# Antibody substitutions against a MoaD/ThiS family protein

Target, a MoaD/ThiS family protein from Nitrospirota (possibly one domain of it): MVTVLVFGLTLRDAVGETEFELEVPEPTTVRKLVEANQDRMGPLLQFLLNREMMIAVNKKVSGEDTVVKDGDIVKFSHQSRTSYDGTRDIPI

Starting Fv, numbered sequentially along each chain: VH: EVQLVESGGDLVKPGGSLKLSCAASRFPFLIYVMSWVRQTPDKRLEWVATIWGYDNKKYYPDSVKGRFTISRDNAKNTLYLQMSSLRSEDTAMYYCARSTATKLSYWGQGTSVTVSS VL: DVVMTQTPLSLPVSLGDQASISCRSSQSLLDSNGNTDLHWYLQKPGQSPKVLMYKVSKRASGVSDRFSGSGSGTDFTLKISRVEAEDLGVYFCSQYLDKRFTFGAGTKLELK

A model of the two together, with the target as the first chain:
């Protein structure tokens, strides 16, 4: 099984859970994992498309195309991309 | 806050058809799983249909499969339930609901459907 | 289909009483992912249902800590430590397994 961790109030509010497990019978990507489990993670697609989410697989900074397999831990954190100068994102 | 407003409930004869609408506002409709749940006169709740946002996968209980069709128009933020071959046991209050984490987190006020001779 | 059985169907109480509602499923609600999607809804008179508890023991936003949920497998309980007037209504348990929902018949919490 893959463990999913959701960090930060913004993502937790949208997803409605902070930690859960998913059966992953074959290796997949982070994006495909979200798309196949929209009943639990559908709202994360908005944050992926807007580049407002940091992804880590097994504590390593990762992307939506990173392979995920049985036993992996996937962590999602909110990260805004509205500012590039290294400051915190401005809320809209 | 999330707003869901059902409409289109009516009195229909057995064998008839009816299309329900649910107007959704104040949330990004496209990405959320949406469901219809009905409450029968004896106050029991029965799940009727679910549609996923991204890929529009649809799920039904056997009691309505083949007779009811859930659909969505993401450009209009509207959920639909097309009902056909209606029976007296389909008499109920029909609620539109948004799912979060497999729970039905937000419910509308409902629209009433009565199927009788 | 997974059958959800609630007991009692009617629960008369006095304000300040402790209340306990049982929900039992015809099969284990532990899914292949290790999740237990057993949820509770409260429908107050004249209102639509609202989520009260989710994943057995977690309270929905704004729900008093007087509510607690417990159980595993097939046996689940909702407890109210001290009933208040705002708690009156019908309580439904529900399950989500294999993309499908089913509900218990409801427990009406009402004044004696």
């Amino acid at each position: 099984m893959v463990t999913v961790l959701v960090f930060g109030l913004t993502l937790r509010d949208a997803v409605g859970e902070t930690e859960f497990e998913l059966e992953v019978p074959e290796p997949t990507t982070v994006r495909k994992l979200v798309e196949a489990n929209q009943d639990r993670m559908g709202p994360l697609l908005q944050f992926l498309l807007n580049r407002e989410m940091m992804i880590a697989v097994n504590k390593k900074v990762s992307g939506e195309d990173t392979v995920v397999k049985d036993g992996d831990i996937v962590k999602f954190s909110h990260q805004s991309r509205t500012s590039y100068d290294g400051t915190r994102d401005i809320p809209i | 806050e999330v707003q869901l407003v059902e409409s289109g409930g009516d009195l229909v004869k057995p064998g008839g058809s009816l299309k329900l609408s649910c107007a959704a506002s104040r949330f990004p409709f496209l990405i959320y799983v949406m469901s219809w749940v009905r409450q029968t006169p004896d106050k029991r709740l029965e799940w009727v249909a679910t549609i996923w946002g991204y890929d529009n996968k649809k799920y039904y209980p056997d009691s309505v499969k083949g007779r009811f069709t859930i659909s969505r128009d993401n450009a209009k933020n509207t959920l639909y339930l097309q009902m056909s071959s209606l029976r007296s046991e389909d008499t109920a209050m029909y609620y539109c609901a948004r799912s979060t984490a497999t729970k039905l987190s937000y419910w509308g006020q409902g629209t009433s459907v009565t199927v009788s001779s | 289909d997974v059958v959800m059985t609630q007991t009692p169907l009617s629960l008369p109480v006095s304000l300040g009483d402790q209340a306990s509602i049982s929900c039992r499923s015809s099969q284990s609600l532990l899914d292949s992912n290790g999740n237990t999607d057993l949820h509770w809804y409260l429908q107050k008179p004249g209102q639509s249902p609202k989520v009260l508890m989710y994943k057995v023991s977690k309270r929905a936003s704004g729900v008093s800590d007087r509510f607690s949920g417990s159980g595993s497998g097939t046996d689940f309980t909702l407890k109210i430590s001290r009933v208040e007037a705002e708690d009156l209504g019908v309580y439904f348990c529900s399950q989500y397994l294999d993309k499908r929902f089913t509900f218990g018949a409801g427990t009406k919490l009402e004044l004696k």

All structures and binding changes here are computational predictions, not measurements.

## Step 1: VH Tyr32→Ala

VH Tyr32, in CDR-H1, rested against target Pro43. With alanine the design ranked about the same, and the parent sequence was kept. The short side chain made no lasting contact, suggesting that the ring contributed little here.

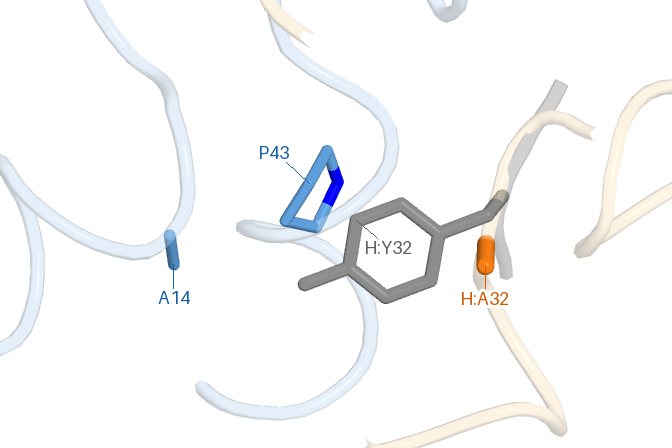
VH Tyr32→Ala near target Ala14 and Pro43, with the old side chain gray, the new one orange and target residues blue. Dashes in these pictures mark polar contacts in a single prediction; the text counts only contacts that most of the models share.

## Step 2: VH Tyr54→Phe

In CDR-H2, VH Tyr54 touched target Glu35 and Leu45 and made a backbone hydrogen bond to Gln38. The predicted effect of phenylalanine was positive, and it entered the parent sequence. The hydrogen bond remained, and the ring now lay against Gln38, Leu45 and Gln46. This helical patch may suit a ring with no hydroxyl to desolvate.

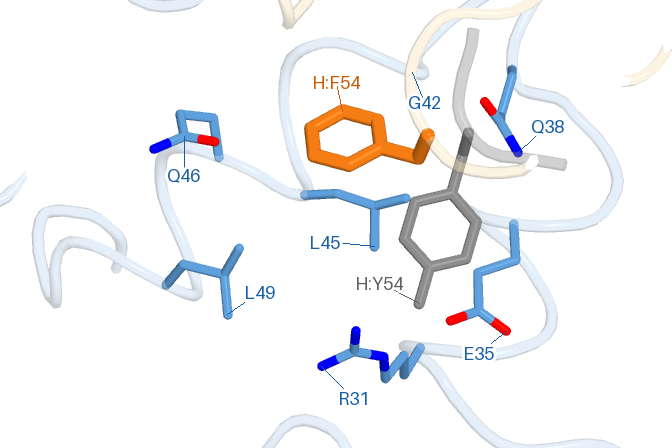
VH Tyr54→Phe among target Glu35, Gln38, Leu45 and Gln46.

## Step 3: VL Ser32→Glu

VL Ser32, in CDR-L1, hydrogen-bonded to target Glu23. The glutamate variant ranked worse and was dropped. It still touched Glu23, but had probably traded a useful hydrogen bond for repulsion between like charges.

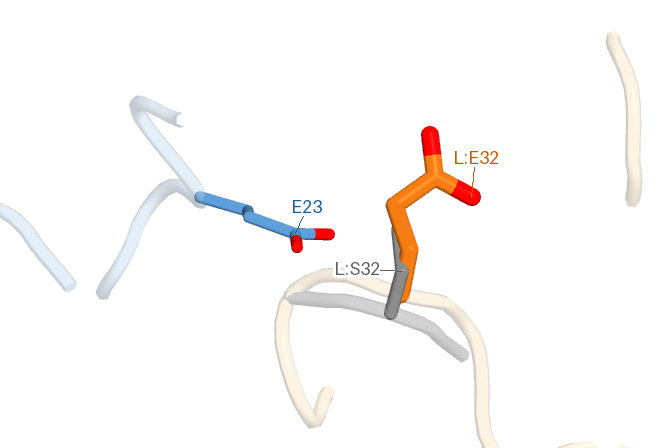
VL Ser32→Glu beside target Glu23.

## Step 4: VH Ala101→Lys and VL Asp37→Tyr

VH Ala101, in CDR-H3, lay against target Gly16 and Glu17, while VL Asp37, in CDR-L1, formed a salt bridge with target Arg40. Together the substitutions were predicted to be very harmful, and neither was kept. The variant could not be placed reliably on the target. Removing an acid and adding a positive charge near Arg40 might both be unfavorable, but their effects could not be separated.

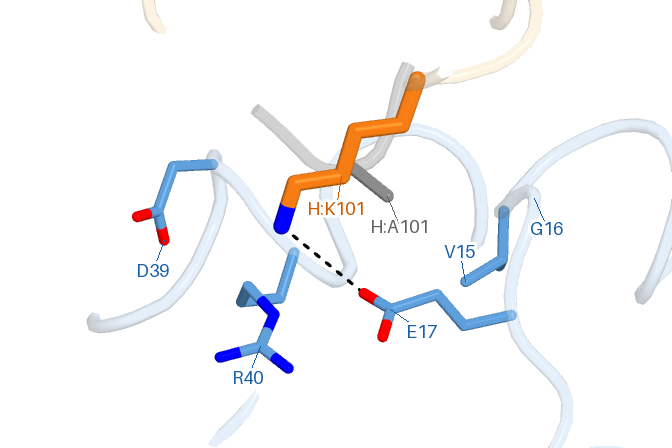
VH Ala101→Lys with target Gly16, Glu17, Asp39 and Arg40.

## Step 5: VL Ser32→Ile

The parent sequence still had VL Ser32 hydrogen-bonded to target Glu23. Isoleucine made the design less likely to bind, by the model, so serine stayed. The new side chain touched Glu23 but could not donate a hydrogen bond. With both an acidic and a nonpolar replacement faring poorly, the serine hydroxyl seemed to be what mattered.

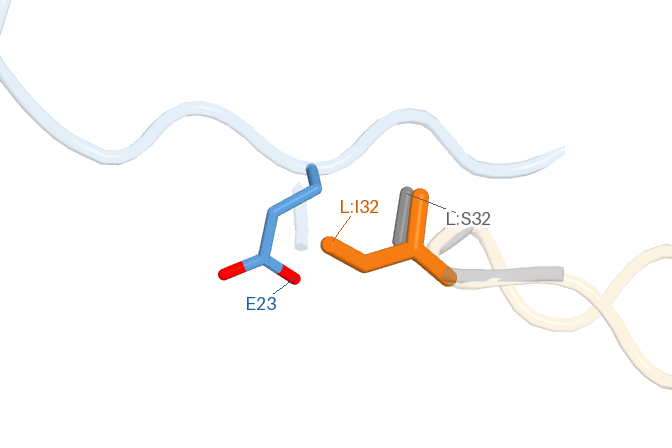
VL Ser32→Ile next to target Glu23.

## Step 6: VH Phe54→Leu

VH Phe54 covered target Gln38, Leu45 and Gln46, with a backbone hydrogen bond to Gln38. Leucine ranked far worse and was discarded. It preserved the hydrogen bond but packed only against Leu45. Hydrophobicity alone was apparently insufficient, and a broad, flat ring probably filled the site better.

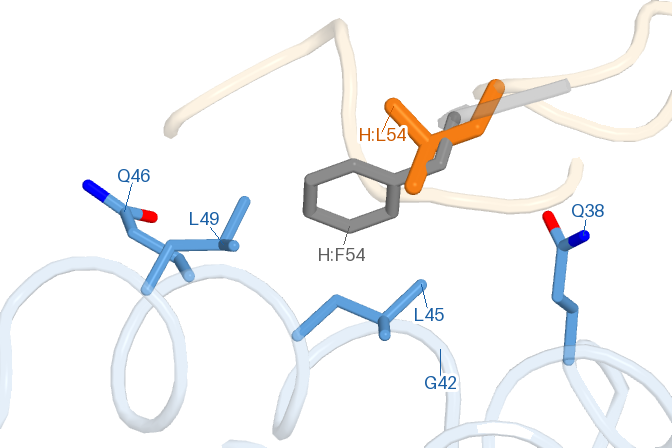
VH Phe54→Leu facing target Gln38, Leu45 and Gln46.

## Step 7: VH Asp55→Thr

VH Asp55, in CDR-H2, hydrogen-bonded to target Gln38. Threonine had a strongly negative predicted effect, leaving the parent sequence unchanged. No dependable binding arrangement emerged, so the new contacts were unknown. A β-branched residue may have been unable to reach Gln38 or to support the same loop shape.

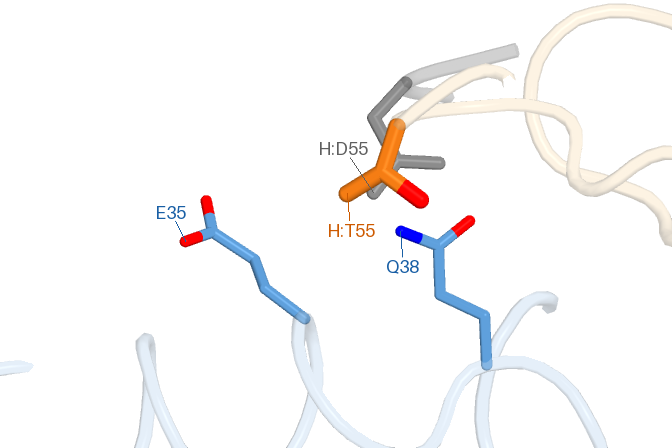
VH Asp55→Thr near target Glu35 and Gln38.

## Step 8: VH Thr102→Leu and VL Tyr96→Phe

VH Thr102, in CDR-H3, touched target Arg40, and VL Tyr96, in CDR-L3, leaned on target Asp39 and hydrogen-bonded to it. The pair was predicted to be harmful and was not adopted. Leu102 contacted Asp39 and Arg40, Phe96 only grazed Asp39, and VL Ser32 lost its bond to target Glu23. Taking hydroxyls away from this charged patch was a plausible cause, though neither substitution was tested alone.

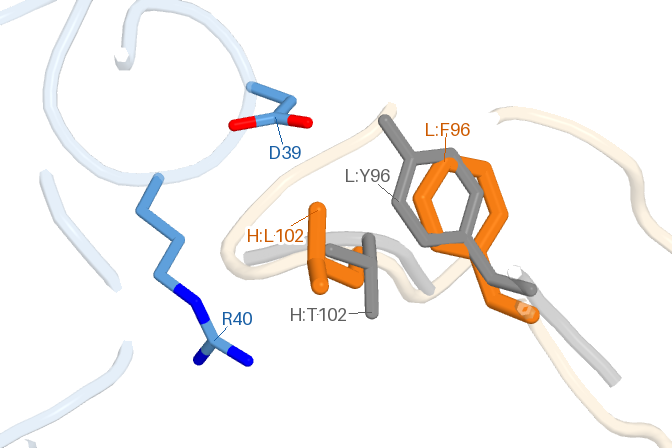
VH Thr102→Leu and VL Tyr96→Phe around target Asp39 and Arg40.

## Step 9: VH Thr100→Gln

In CDR-H3, VH Thr100 only brushed target Ala14, Val15 and Gly16. Glutamine made the design more likely to bind, by the model, and was carried forward. It hydrogen-bonded to the backbone of Asp13 and Ala14 and lay against Val15 and Gly16, while VH Ala101 gained a main-chain hydrogen bond with target Asp39. The longer amide side chain probably reached carbonyls left exposed at the end of the target helix.

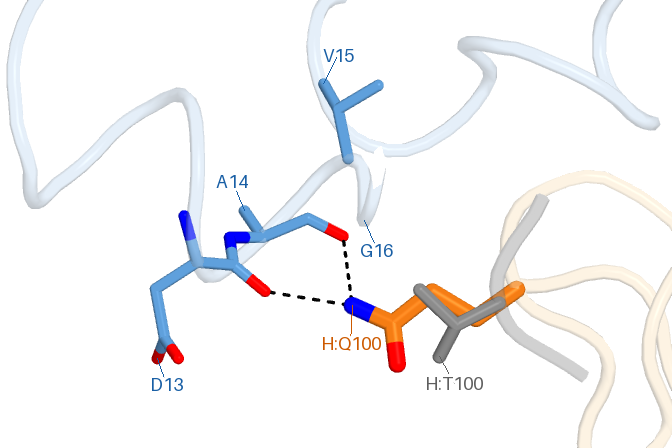
VH Thr100→Gln alongside target Asp13, Ala14, Val15 and Gly16.

## Step 10: VH Pro28→Tyr

VH Pro28, in CDR-H1, sat against target Gln46. Tyrosine was predicted to be harmless but no improvement, so proline remained. The larger ring touched the same residue and apparently found nothing more to grip.

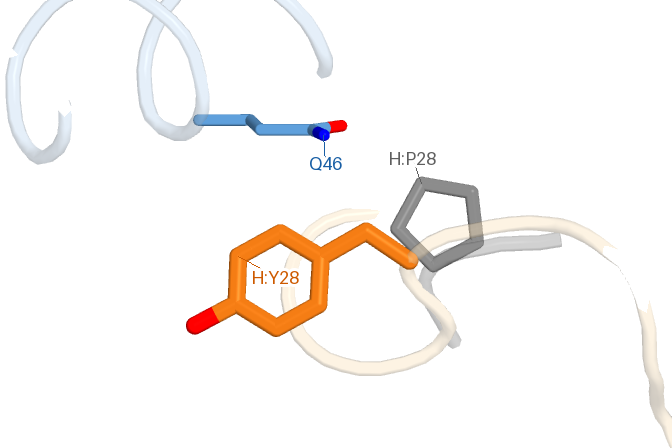
VH Pro28→Tyr beside target Gln46.

## Step 11: VH Leu30→Gly

VH Leu30, also in CDR-H1, had no persistent contact with the target. The glycine variant ranked better and became the parent sequence. Glycine made no such contact either, so the contacts did not explain the gain. An effect on loop conformation was one possibility.

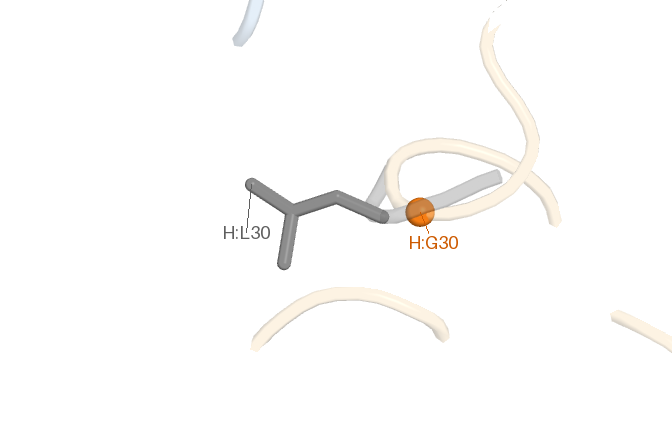
VH Leu30→Gly, with no target residue close enough to be drawn.

## Step 12: VH Ala101→Phe

VH Ala101 touched target Glu17 and shared a main-chain hydrogen bond with Asp39. The predicted effect of phenylalanine was neutral, and alanine was retained. The ring reached target Val15, Glu17, Phe20 and Arg40, and VL Lys58 gained a salt bridge with Glu17. However, the bond to Asp39 disappeared, as did one from VH Lys103 to the target Gly16 backbone. The extra packing and lost hydrogen bonds may have cancelled out.

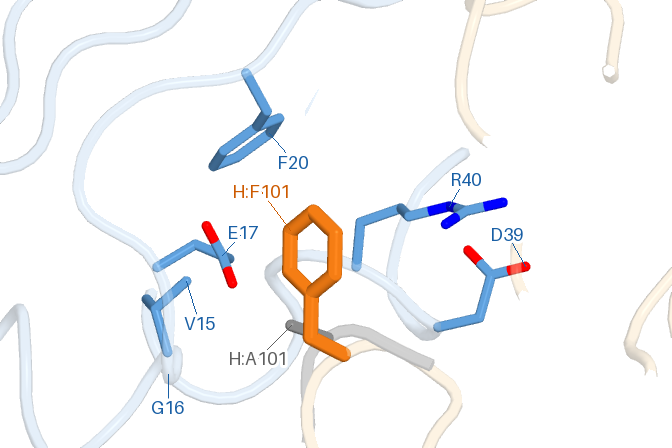
VH Ala101→Phe among target Val15, Glu17, Phe20, Asp39 and Arg40.

## Step 13: VH Gly53→Ala and VL Asn35→Gln

VH Gly53, in CDR-H2, scarcely touched target Gln38. VL Asn35, in CDR-L1, hydrogen-bonded to the target Glu21 backbone and contacted Arg40. The combination was predicted to be helpful, and both substitutions joined the parent sequence. Ala53 remained marginal to the interface, and Gln35 kept the Arg40 contact without the hydrogen bond. Neighboring VH Phe54 regained contact with target Gln46, which had lapsed since step 2. Better seating of CDR-H2 might explain the gain, but neither substitution could be credited alone.

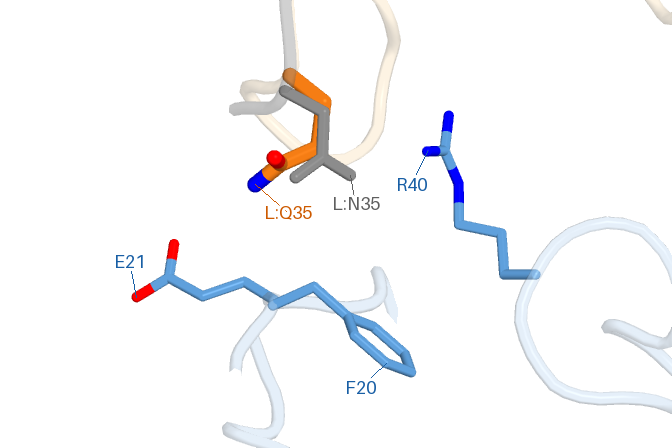
VL Asn35→Gln near target Phe20, Glu21 and Arg40.

## Step 14: VH Gln100→Tyr

VH Gln100 hydrogen-bonded to the backbone of target Asp13 and Ala14. With tyrosine the design was much less likely to bind, by the model, and glutamine stayed. The ring lay against Ala14 and Pro43, and the antibody shifted. VH Ile31 and Tyr32 left target Pro43 for Leu45 and Gln46, respectively, and VH Phe54 lost its hydrogen bond to target Gln38. The bulky ring probably could not fit where the slim amide had reached the backbone.

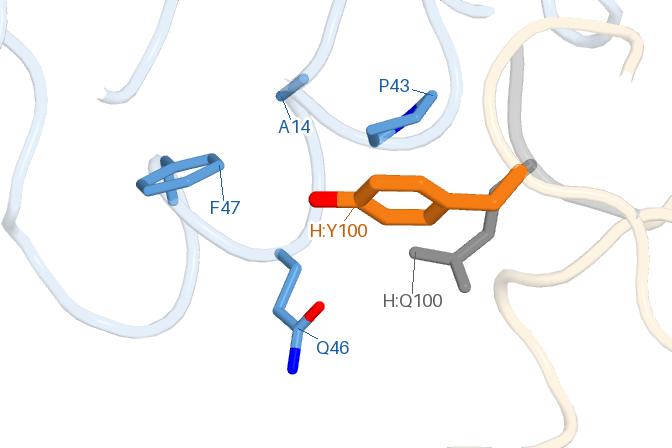
VH Gln100→Tyr with target Ala14, Pro43, Gln46 and Phe47, the old binder laid onto the new pose.

## Step 15: VL Asp37→Gly

VL Asp37 formed a salt bridge with target Arg40. Glycine ranked worse and was rejected. It made no stable contact, and VH Lys103 also lost its bond to the target Gly16 backbone. The acid likely helped by pairing with Arg40, perhaps also offsetting the nearby positive charge of VL Lys55.

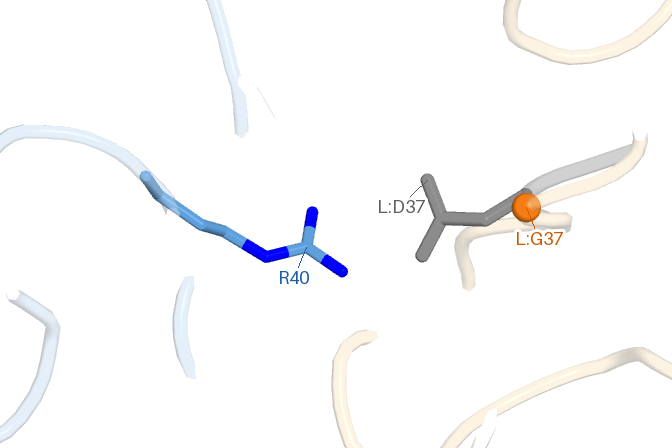
VL Asp37→Gly opposite target Arg40.

## Step 16: VH Tyr32→Leu and VL Tyr96→Ala

VH Tyr32 now touched target Ala14 and Pro43, and VL Tyr96 still contacted and hydrogen-bonded to target Asp39. The predicted effect of replacing both was strongly negative, so the parent sequence stood. Leu32 only skimmed its neighbors, and Ala96 lost hold of the target. VH Trp52 and Thr102 also lost their contacts with Asp39, and VH Phe54 its bond to Gln38. Steps 1 and 8 made the loss of Tyr96 the likelier cause, although it was never isolated.

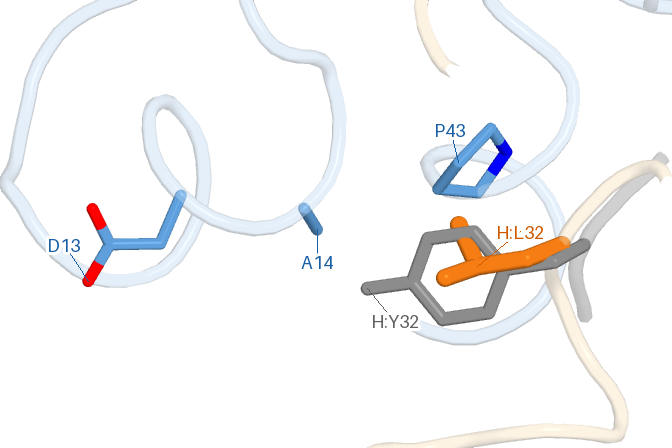
VH Tyr32→Leu near target Asp13, Ala14 and Pro43.

## Final design and target preferences

The best design came from step 13 and ranked far better than the start, with a confidently predicted interface. It carried VH Leu30→Gly, Gly53→Ala, Tyr54→Phe and Thr100→Gln, plus VL Asn35→Gln.

Final sequence: VH: EVQLVESGGDLVKPGGSLKLSCAASRFPFGIYVMSWVRQTPDKRLEWVATIWAFDNKKYYPDSVKGRFTISRDNAKNTLYLQMSSLRSEDTAMYYCARSQATKLSYWGQGTSVTVSS VL: DVVMTQTPLSLPVSLGDQASISCRSSQSLLDSNGQTDLHWYLQKPGQSPKVLMYKVSKRASGVSDRFSGSGSGTDFTLKISRVEAEDLGVYFCSQYLDKRFTFGAGTKLELK

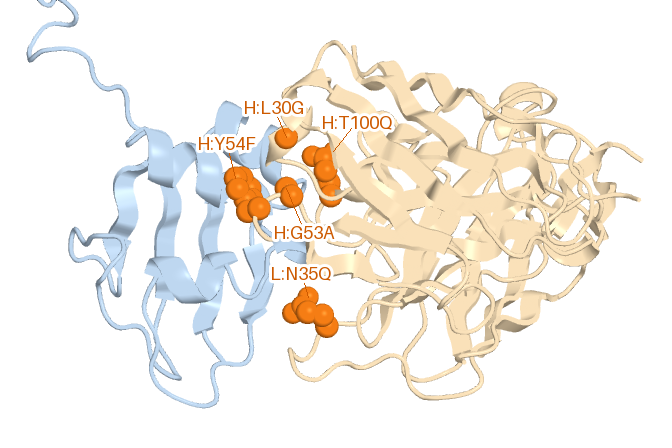
The final complex, with the target pale blue, the binder pale orange and side chains that differ from the start as orange spheres.

The predictions favored an aromatic ring without a hydroxyl at VH 54, against target Gln38, Leu45 and Gln46, with VH Asp55 bonding to Gln38 beside it. At VH 100 they favored a slender amide that reached the backbone of target Asp13 and Ala14. Glycine was preferred to leucine at VH 30, for reasons the contacts did not reveal.

The target's charged residues called for complementary partners: VL Asp31 and Asp37 for Arg40, VL Lys99 and probably Tyr96 for Asp39, VL Lys55 for Glu17, and the VL Ser32 hydroxyl for Glu23. Of these, only Asp37 and Ser32 were tested individually.

The predictions argued against leucine at VH 54, threonine at VH 55, a bulky ring at VH 100, glutamate or isoleucine at VL 32, and removal of the acid at VL 37. Larger rings at VH 28 and VH 101 brought no predicted benefit.